The starting design is an antibody Fv, with a heavy chain (HC) and a light chain (LC), modelled against a bacterial DUF2442 domain-containing protein.

Target: MKLINIEPRNDYILRIYLDDNSVVDFDVKAELERIPCYKSLYDKALFNAVQFKNKRVFWNDQCDFHLDQILERGRVVG

Starting design: VH: DVQLQQSGAELVRPGASVKLSCKASGYTFTDRLIHWVKQTPVHGLEWIGAIFPKNGYTAYSQKFKGKATKTADKSSSTAYMELRSLTSEDSAVYYCTIGYLGEAYFDYWGQGTLVTVSS VL: DIVMTQSPKSMSMSVGERVTLSCKASENIKTKLSWYQQKPEQSPKLLIYGASTRYTGVPDRFTGSGSATDFTLTLSSVQAEDLADYYCGQHYSKTVTFGAGTKLELK

Backbone model:
């Protein structure tokens, strides 16, 4: 399973598009409250600069998520 | 108006290569996957693969790996497919088509390009 | 790859008859099934997506139904302009696959 694209959306949602045509919404805000060291992502400019490579979703060396975490905790929306 | 304008018919010899084009208009080129579909009377519609122009993501049907190579040029909003080492089995009509990312359908199709491989 | 099996291969009808075309998937594809119409010398045209949703401009006589593995396309009253080949395509897996098609002919 591969990431095709990520869309940062309002209210700290990442919309994840996968190569099996599934779409997953990942609520990063809930994760930020759970993991205080990620609080820099409340900055929307930083949040919107999200990147991915292979199965890693990241903003910098300290702030990332693995696709497996996203699939486990995300919500399938299509 | 969304349009996919494909290049004209090709008559080519076995062993040659051909590069087909699909020029898109009426939507943001980088927003949608572009797919290629082969059609023959014997096999009907066969999906070849897709490309996402935004980042270069590609997928290929296993049957067409090594046969087809897809590229996209964002500046001209044009997708390309090169078919190599042509044989009579590659004679077909080739369509480009698009769908929304994450959606399960192809809503706009090009007019098709006839490729005829003959000795 | 997910195999799509269409039946019948062809059929002949009179105008006004009710027609049901079958499409079966080799595994559960949920509702990620589309139906396409192709008239002679033309590109395929989307009729139904999501198993049952008519695309814009498609006449009400076309109805899609089914889920999981068994899908149907029903024409409630066949018209002369419905002479075409009909294909189902699954978009569930990353490899899109089509059925072999059903040819609809008029008597």
């Amino acid at each position: 399973m591969k990431l095709i694209n990520i869309e940062p959306r309002n209210d700290y949602i990442l919309r994840i598009y996968l190569d099996d045509n599934s779409v997953v919404d990942f609520d990063v805000k809930a994760e930020l409250e759970r993991i205080p060291c990620y609080k820099s992502l409340y900055d929307k400019a930083l949040f919107n600069a999200v990147q991915f490579k292979n199965k890693r979703v990241f903003w910098n060396d300290q702030c990332d998520f693995h696709l497996d975490q996203i699939l486990e905790r995300g919500r399938v929306v299509g | 108006d969304v349009q996919l304008q494909q290049s004209g018919a090709e008559l080519v010899r076995p062993g040659a290569s051909v590069k087909l084009s699909c020029k898109a208009s009426g939507y943001t080129f980088t927003d949608r996957l572009i797919h290629w579909v082969k059609q023959t009377p014997v096999h009907g519609l066969e999906w070849i693969g897709a490309i996402f122009p935004k980042n270069g993501y590609t997928a290929y049907s296993q049957k067409f790996k090594g046969k087809a190579t897809k590229t996209a040029d964002k500046s001209s909003s044009t997708a390309y497919m090169e078919l190599r080492s042509l044989t009579s089995e590659d004679s077909a009509v080739y369509y480009c088509t698009i769908g929304y990312l994450g959606e399960a359908y192809f809503d706009y199709w090009g007019q098709g390009t006839l490729v005829t491989v003959s000795s | 790859d997910i195999v799509m099996t269409q039946s019948p291969k062809s059929m002949s009808m009179s105008v006004g008859e009710r027609v049901t075309l079958s499409c079966k998937a080799s595994e559960n594809i949920k509702t990620k099934l589309s139906w396409y119409q192709q008239k002679p010398e033309q590109s395929p045209k989307l009729l139904i997506y999501g198993a049952s949703t008519r695309y814009t401009g498609v006449p009400d006589r076309f109805t899609g139904s089914g889920s999981a593995t068994d899908f149907t396309l029903t024409l409630s009253s066949v018209q002369a302009e419905d002479l075409a080949d009909y294909y189902c395509g699954q978009h569930y897996s990353k490899t899109v696959t089509f059925g072999a098609g059903t040819k609809l002919e008029l008597k």

Numbering runs sequentially along each chain, not by an antibody scheme. All structures and binding effects here are computed, and none is measured.

In CDR-H2, HC F52 rests against target I4 and N5, and HC Y57 against target I4 and D19. HC K54 hydrogen-bonds to target N5, and HC N55 to the backbone of target I4. From CDR-H3, HC L101 lies against target I4, N5 and Y17. In CDR-L3, LC H91 makes a backbone hydrogen bond with target N21, and LC K94 forms a salt bridge with target D19. Each step edits the template, meaning the best design so far.

Is HC G102→R predicted to be beneficial, detrimental or neutral? Detrimental. The CDR-H3 glycine only grazes target Y17, N21 and V23, and with arginine the antibody has no reliable pose. A long, charged side chain may not fit so close to the target.

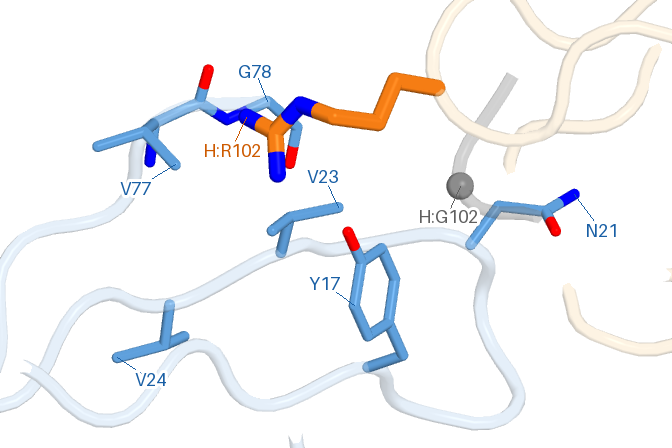
HC G102→R is overlaid on the earlier pose near target Y17, N21 and V23, with the old side chain gray, the new one orange and target residues blue. Dashes in these pictures mark polar contacts in a single prediction; a bond that most other predictions lack is treated as absent in the text.

Does HC E103→D improve predicted binding, or is it a liability? Neither; it's about neutral, so the template stays. Both acids merely brush target N21, although LC S93 gains a backbone hydrogen bond with that residue. Shortening this peripheral CDR-H3 side chain seems to matter little.

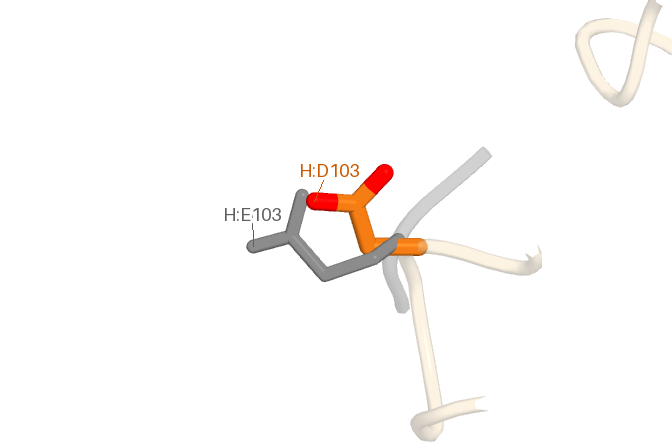
HC E103→D is shown, with no target residue near enough to draw.

Does HC F52→L retain, exceed or fall short of the template's predicted binding? It falls short. Phenylalanine covers target I4 and N5, whereas leucine yields no dependable pose. Leucine is hydrophobic too, so the ring's size or flat face probably matters.

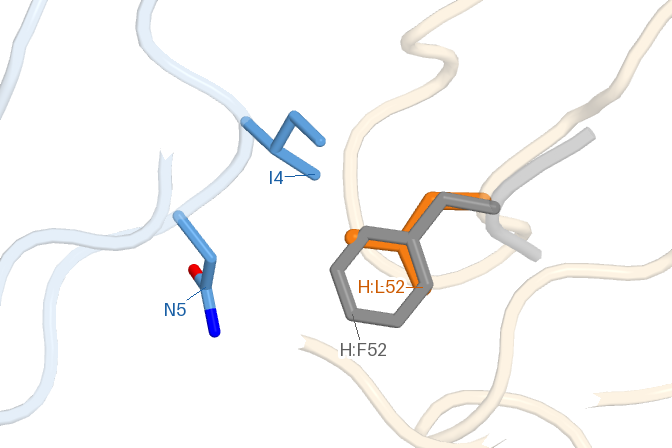
HC F52→L is shown beside target I4 and N5.

Which label fits the computed effect of HC Y57→M: beneficial, detrimental or neutral? Detrimental. Tyrosine lies against target I4 and D19, and with methionine the placement becomes uncertain. A flexible chain may be a poor substitute for a rigid ring.

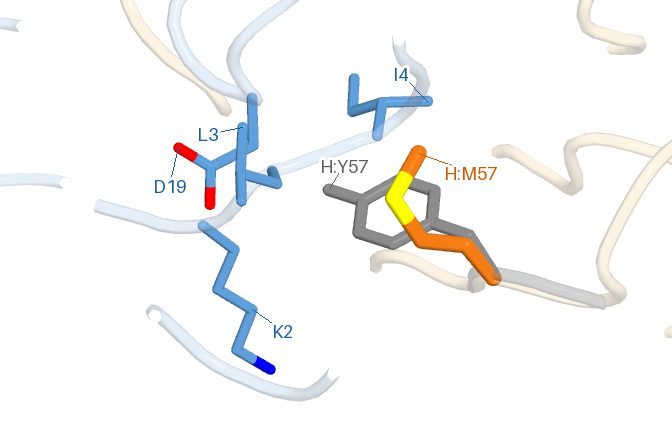
HC Y57→M is overlaid on the earlier pose near target I4 and D19.

Is HC F52→T expected to help binding, or is it a liability? It's a liability. No convincing pose emerges. Small and partly polar, threonine presumably cannot cover target I4 and N5 as the ring does.

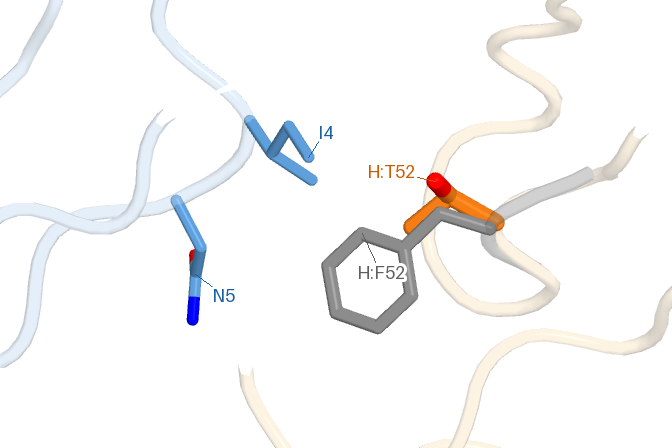
HC F52→T is overlaid on the earlier pose beside target I4 and N5.

Is HC L101→F predicted to match, exceed or fall short of the template? It falls short. Leucine nestles against target I4, N5 and Y17, but phenylalanine leaves the complex without a trustworthy pose. This spot may lack room for a larger, stiffer group.

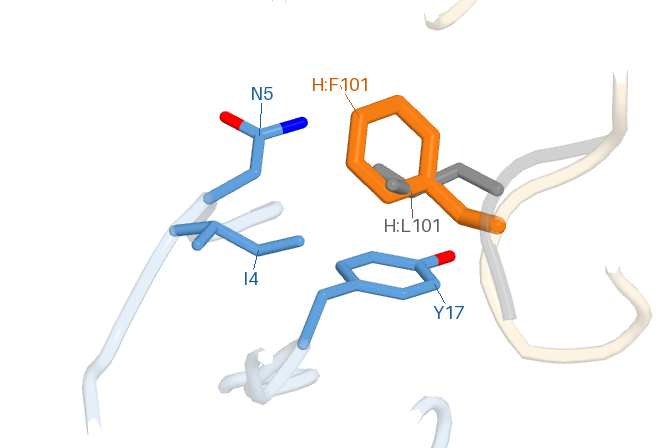
HC L101→F is shown with target I4, N5 and Y17.

Would you call the predicted effect of HC Y57→R beneficial, detrimental or neutral? Detrimental. Arginine could in principle pair with target D19, yet no reliable pose results. As with methionine, losing the ring against target I4 is a plausible cause.

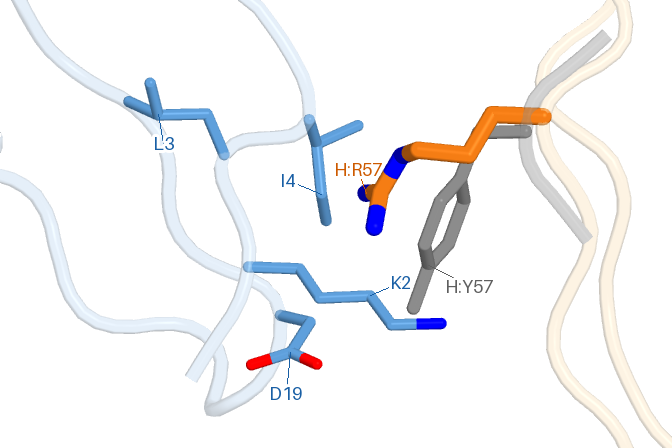
HC Y57→R is overlaid on the earlier pose near target I4 and D19.

Does HC N55→Y improve modelled binding, or is it a liability? It's a liability. Asparagine hydrogen-bonds to the backbone of target I4, and with tyrosine the pose is in doubt. A compact amide likely reaches that backbone in a way a bulky ring cannot.

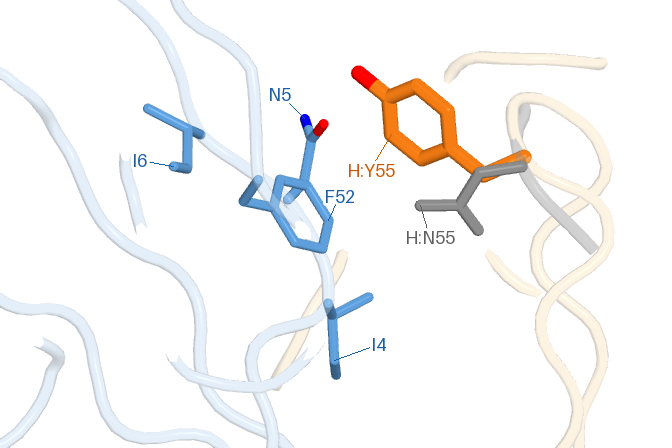
HC N55→Y is overlaid on the earlier pose near target I4, N5 and I6.

Does LC Y92→A retain, exceed or fall short of the template's computed binding? It exceeds it and becomes the template. Tyrosine and alanine alike only skim target D20, so the contact changes lie with their CDR-L3 neighbors. LC H91 now presses against target N21, LC S93 makes a backbone hydrogen bond with it, and LC K94 leans on target D20. Removing the ring may let the loop settle closer.

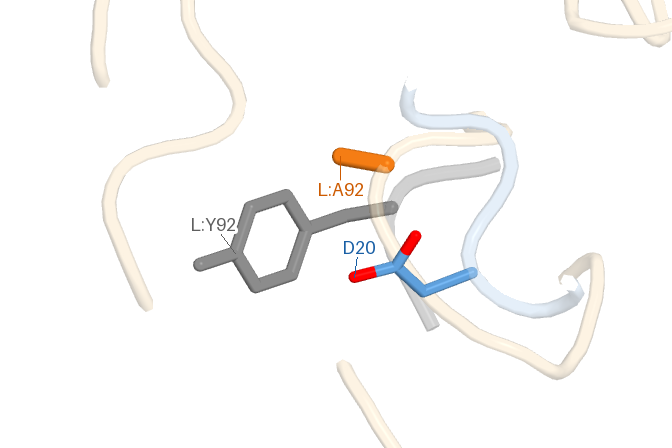
LC Y92→A is shown beside target D20.

Is HC G99→Q beneficial, detrimental or neutral in the prediction? Beneficial, and it joins LC A92 in the template. The CDR-H3 glycine has no steady contact, while glutamine reaches target N21 and hydrogen-bonds to it. Amides pair well because each can both donate and accept. LC K32 also gains a hydrogen bond to the backbone of target D20. Meanwhile, HC K54 loses its bond to target N5, and the LC H91 packing and LC S93 bond at target N21 disappear. The new bonds apparently outweigh these losses.

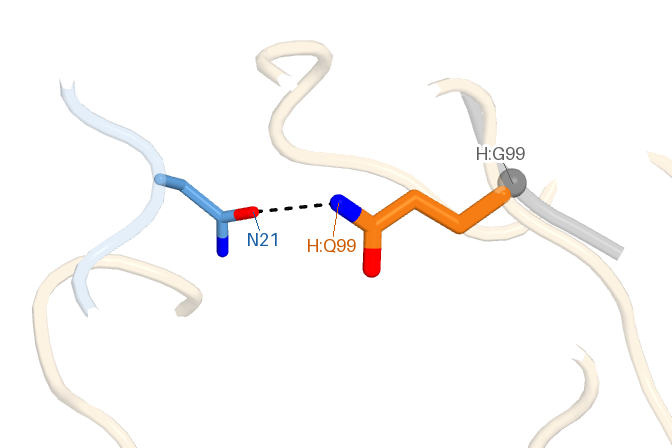
HC G99→Q is shown with target N21.

Is LC K32→L predicted to improve binding, or is it a liability? It's a liability. From CDR-L1, lysine hydrogen-bonds to the backbone of target D20 and N21, whereas leucine keeps no steady contact. This loop's exposed backbone seems to call for a long side chain with a donor at its tip.

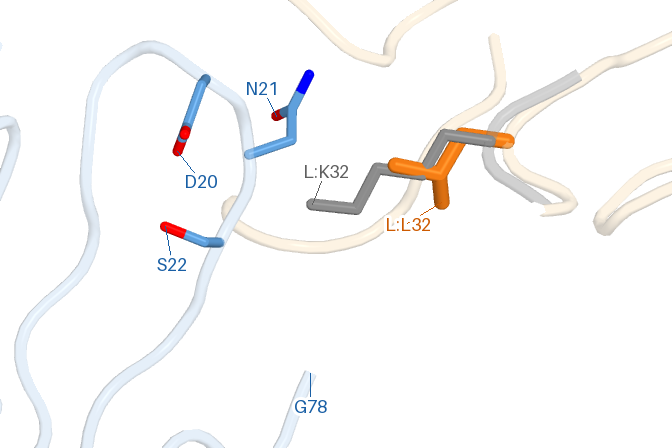
LC K32→L is shown near target D20, N21 and S22.

Is HC F52→N expected to retain, exceed or fall short of the template's binding? It falls far short. Asparagine only brushes target I4 and N5, and HC L101 also loses its packing against target I4. The ring may therefore support the surrounding hydrophobic cluster too.

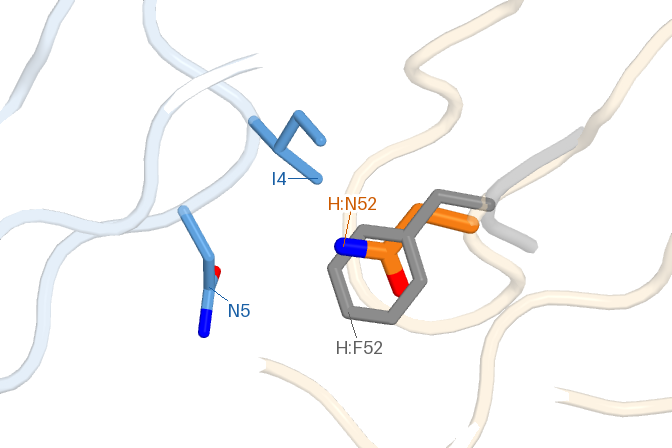
HC F52→N is shown beside target I4 and N5.

Which label suits the modelled effect of HC Y57→S: beneficial, detrimental or neutral? Strongly detrimental. Tyrosine rests on target I4, while serine just grazes target K2 and I4. HC T58 gains a backbone hydrogen bond with target K2, but HC L101 slips off target I4 and LC K32 loses its bond to the target D20 backbone. Together with methionine and arginine, serine suggests that this position needs the ring.

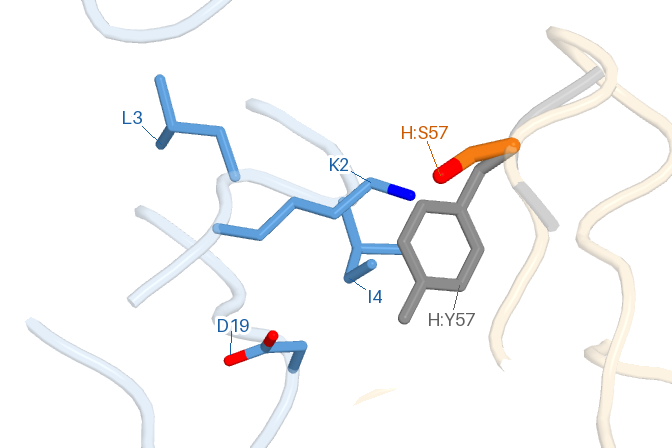
HC Y57→S is shown near target K2, I4 and D19.

Does LC H91→L improve computed binding, or is it a liability? It improves binding and is carried forward. Histidine and leucine make the same backbone hydrogen bond with target N21, so the contacts do not explain the gain.

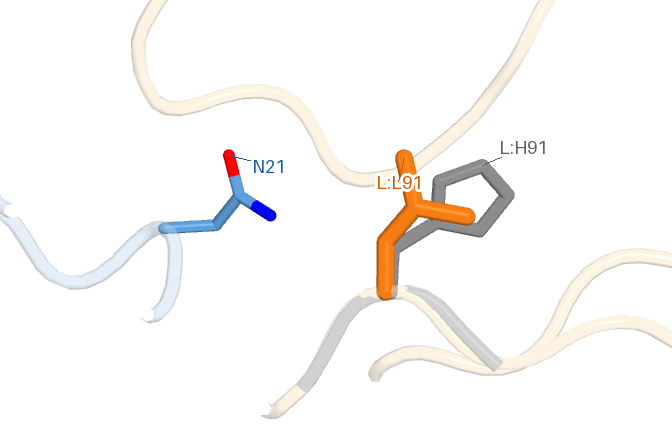
LC H91→L is shown beside target N21.

Does HC F52→S retain, exceed or fall short of the template's predicted binding? It falls far short. Where phenylalanine covers target I4 and N5, serine makes no lasting contact. Like leucine, threonine and asparagine, it lacks the broad aromatic face that seems to suit this patch.

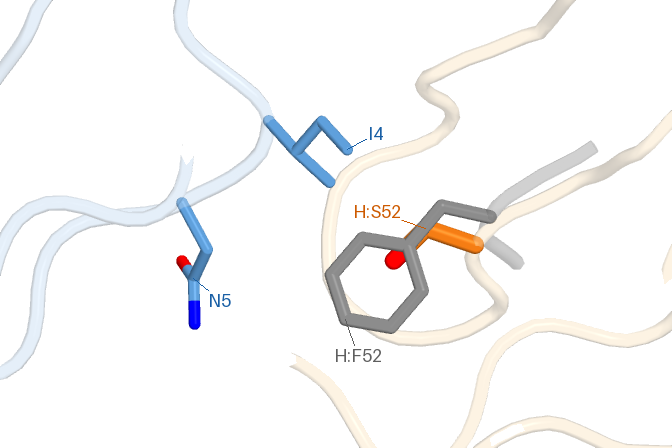
HC F52→S is shown near target I4 and N5.

The best design overall carries LC Y92→A, HC G99→Q and LC H91→L. It is predicted to bind far better than the start, and its interface is modelled with confidence.

Final design: VH: DVQLQQSGAELVRPGASVKLSCKASGYTFTDRLIHWVKQTPVHGLEWIGAIFPKNGYTAYSQKFKGKATKTADKSSSTAYMELRSLTSEDSAVYYCTIQYLGEAYFDYWGQGTLVTVSS VL: DIVMTQSPKSMSMSVGERVTLSCKASENIKTKLSWYQQKPEQSPKLLIYGASTRYTGVPDRFTGSGSATDFTLTLSSVQAEDLADYYCGQLASKTVTFGAGTKLELK

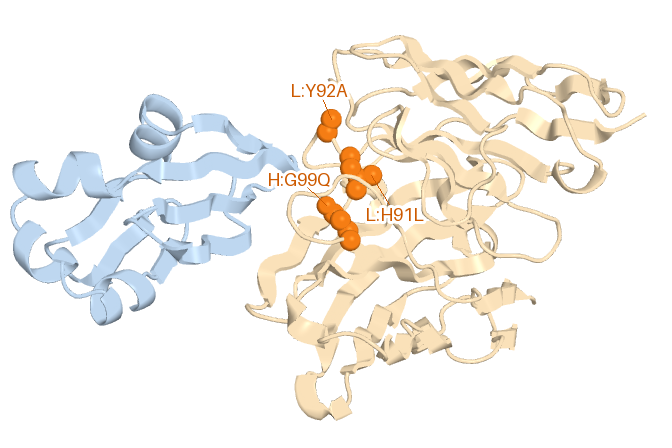
The whole final complex shows the target in pale blue, the binder in pale orange and the side chains that differ from the start as orange spheres.

On this target, the predictions favor a snug, largely hydrophobic cover over the strand residues I4, N5 and Y17. That means aromatic rings at HC 52 and 57, leucine rather than phenylalanine at HC 101, and a compact amide at HC 55 to bond to the target backbone. HC L33 also rests on target I4 in the final model.

Around target N21, they favor hydrogen bonds from glutamine at HC 99, from lysine at LC 32 and through the backbone at LC 91, where leucine fares better than histidine. A small residue suits LC 92, LC K94 stays against target D19, and either acid serves at HC 103. They disfavor replacing the CDR-H2 rings with smaller or flexible side chains, adding bulk at HC 55, 101 or 102, and trading the donor at LC 32 for a nonpolar group.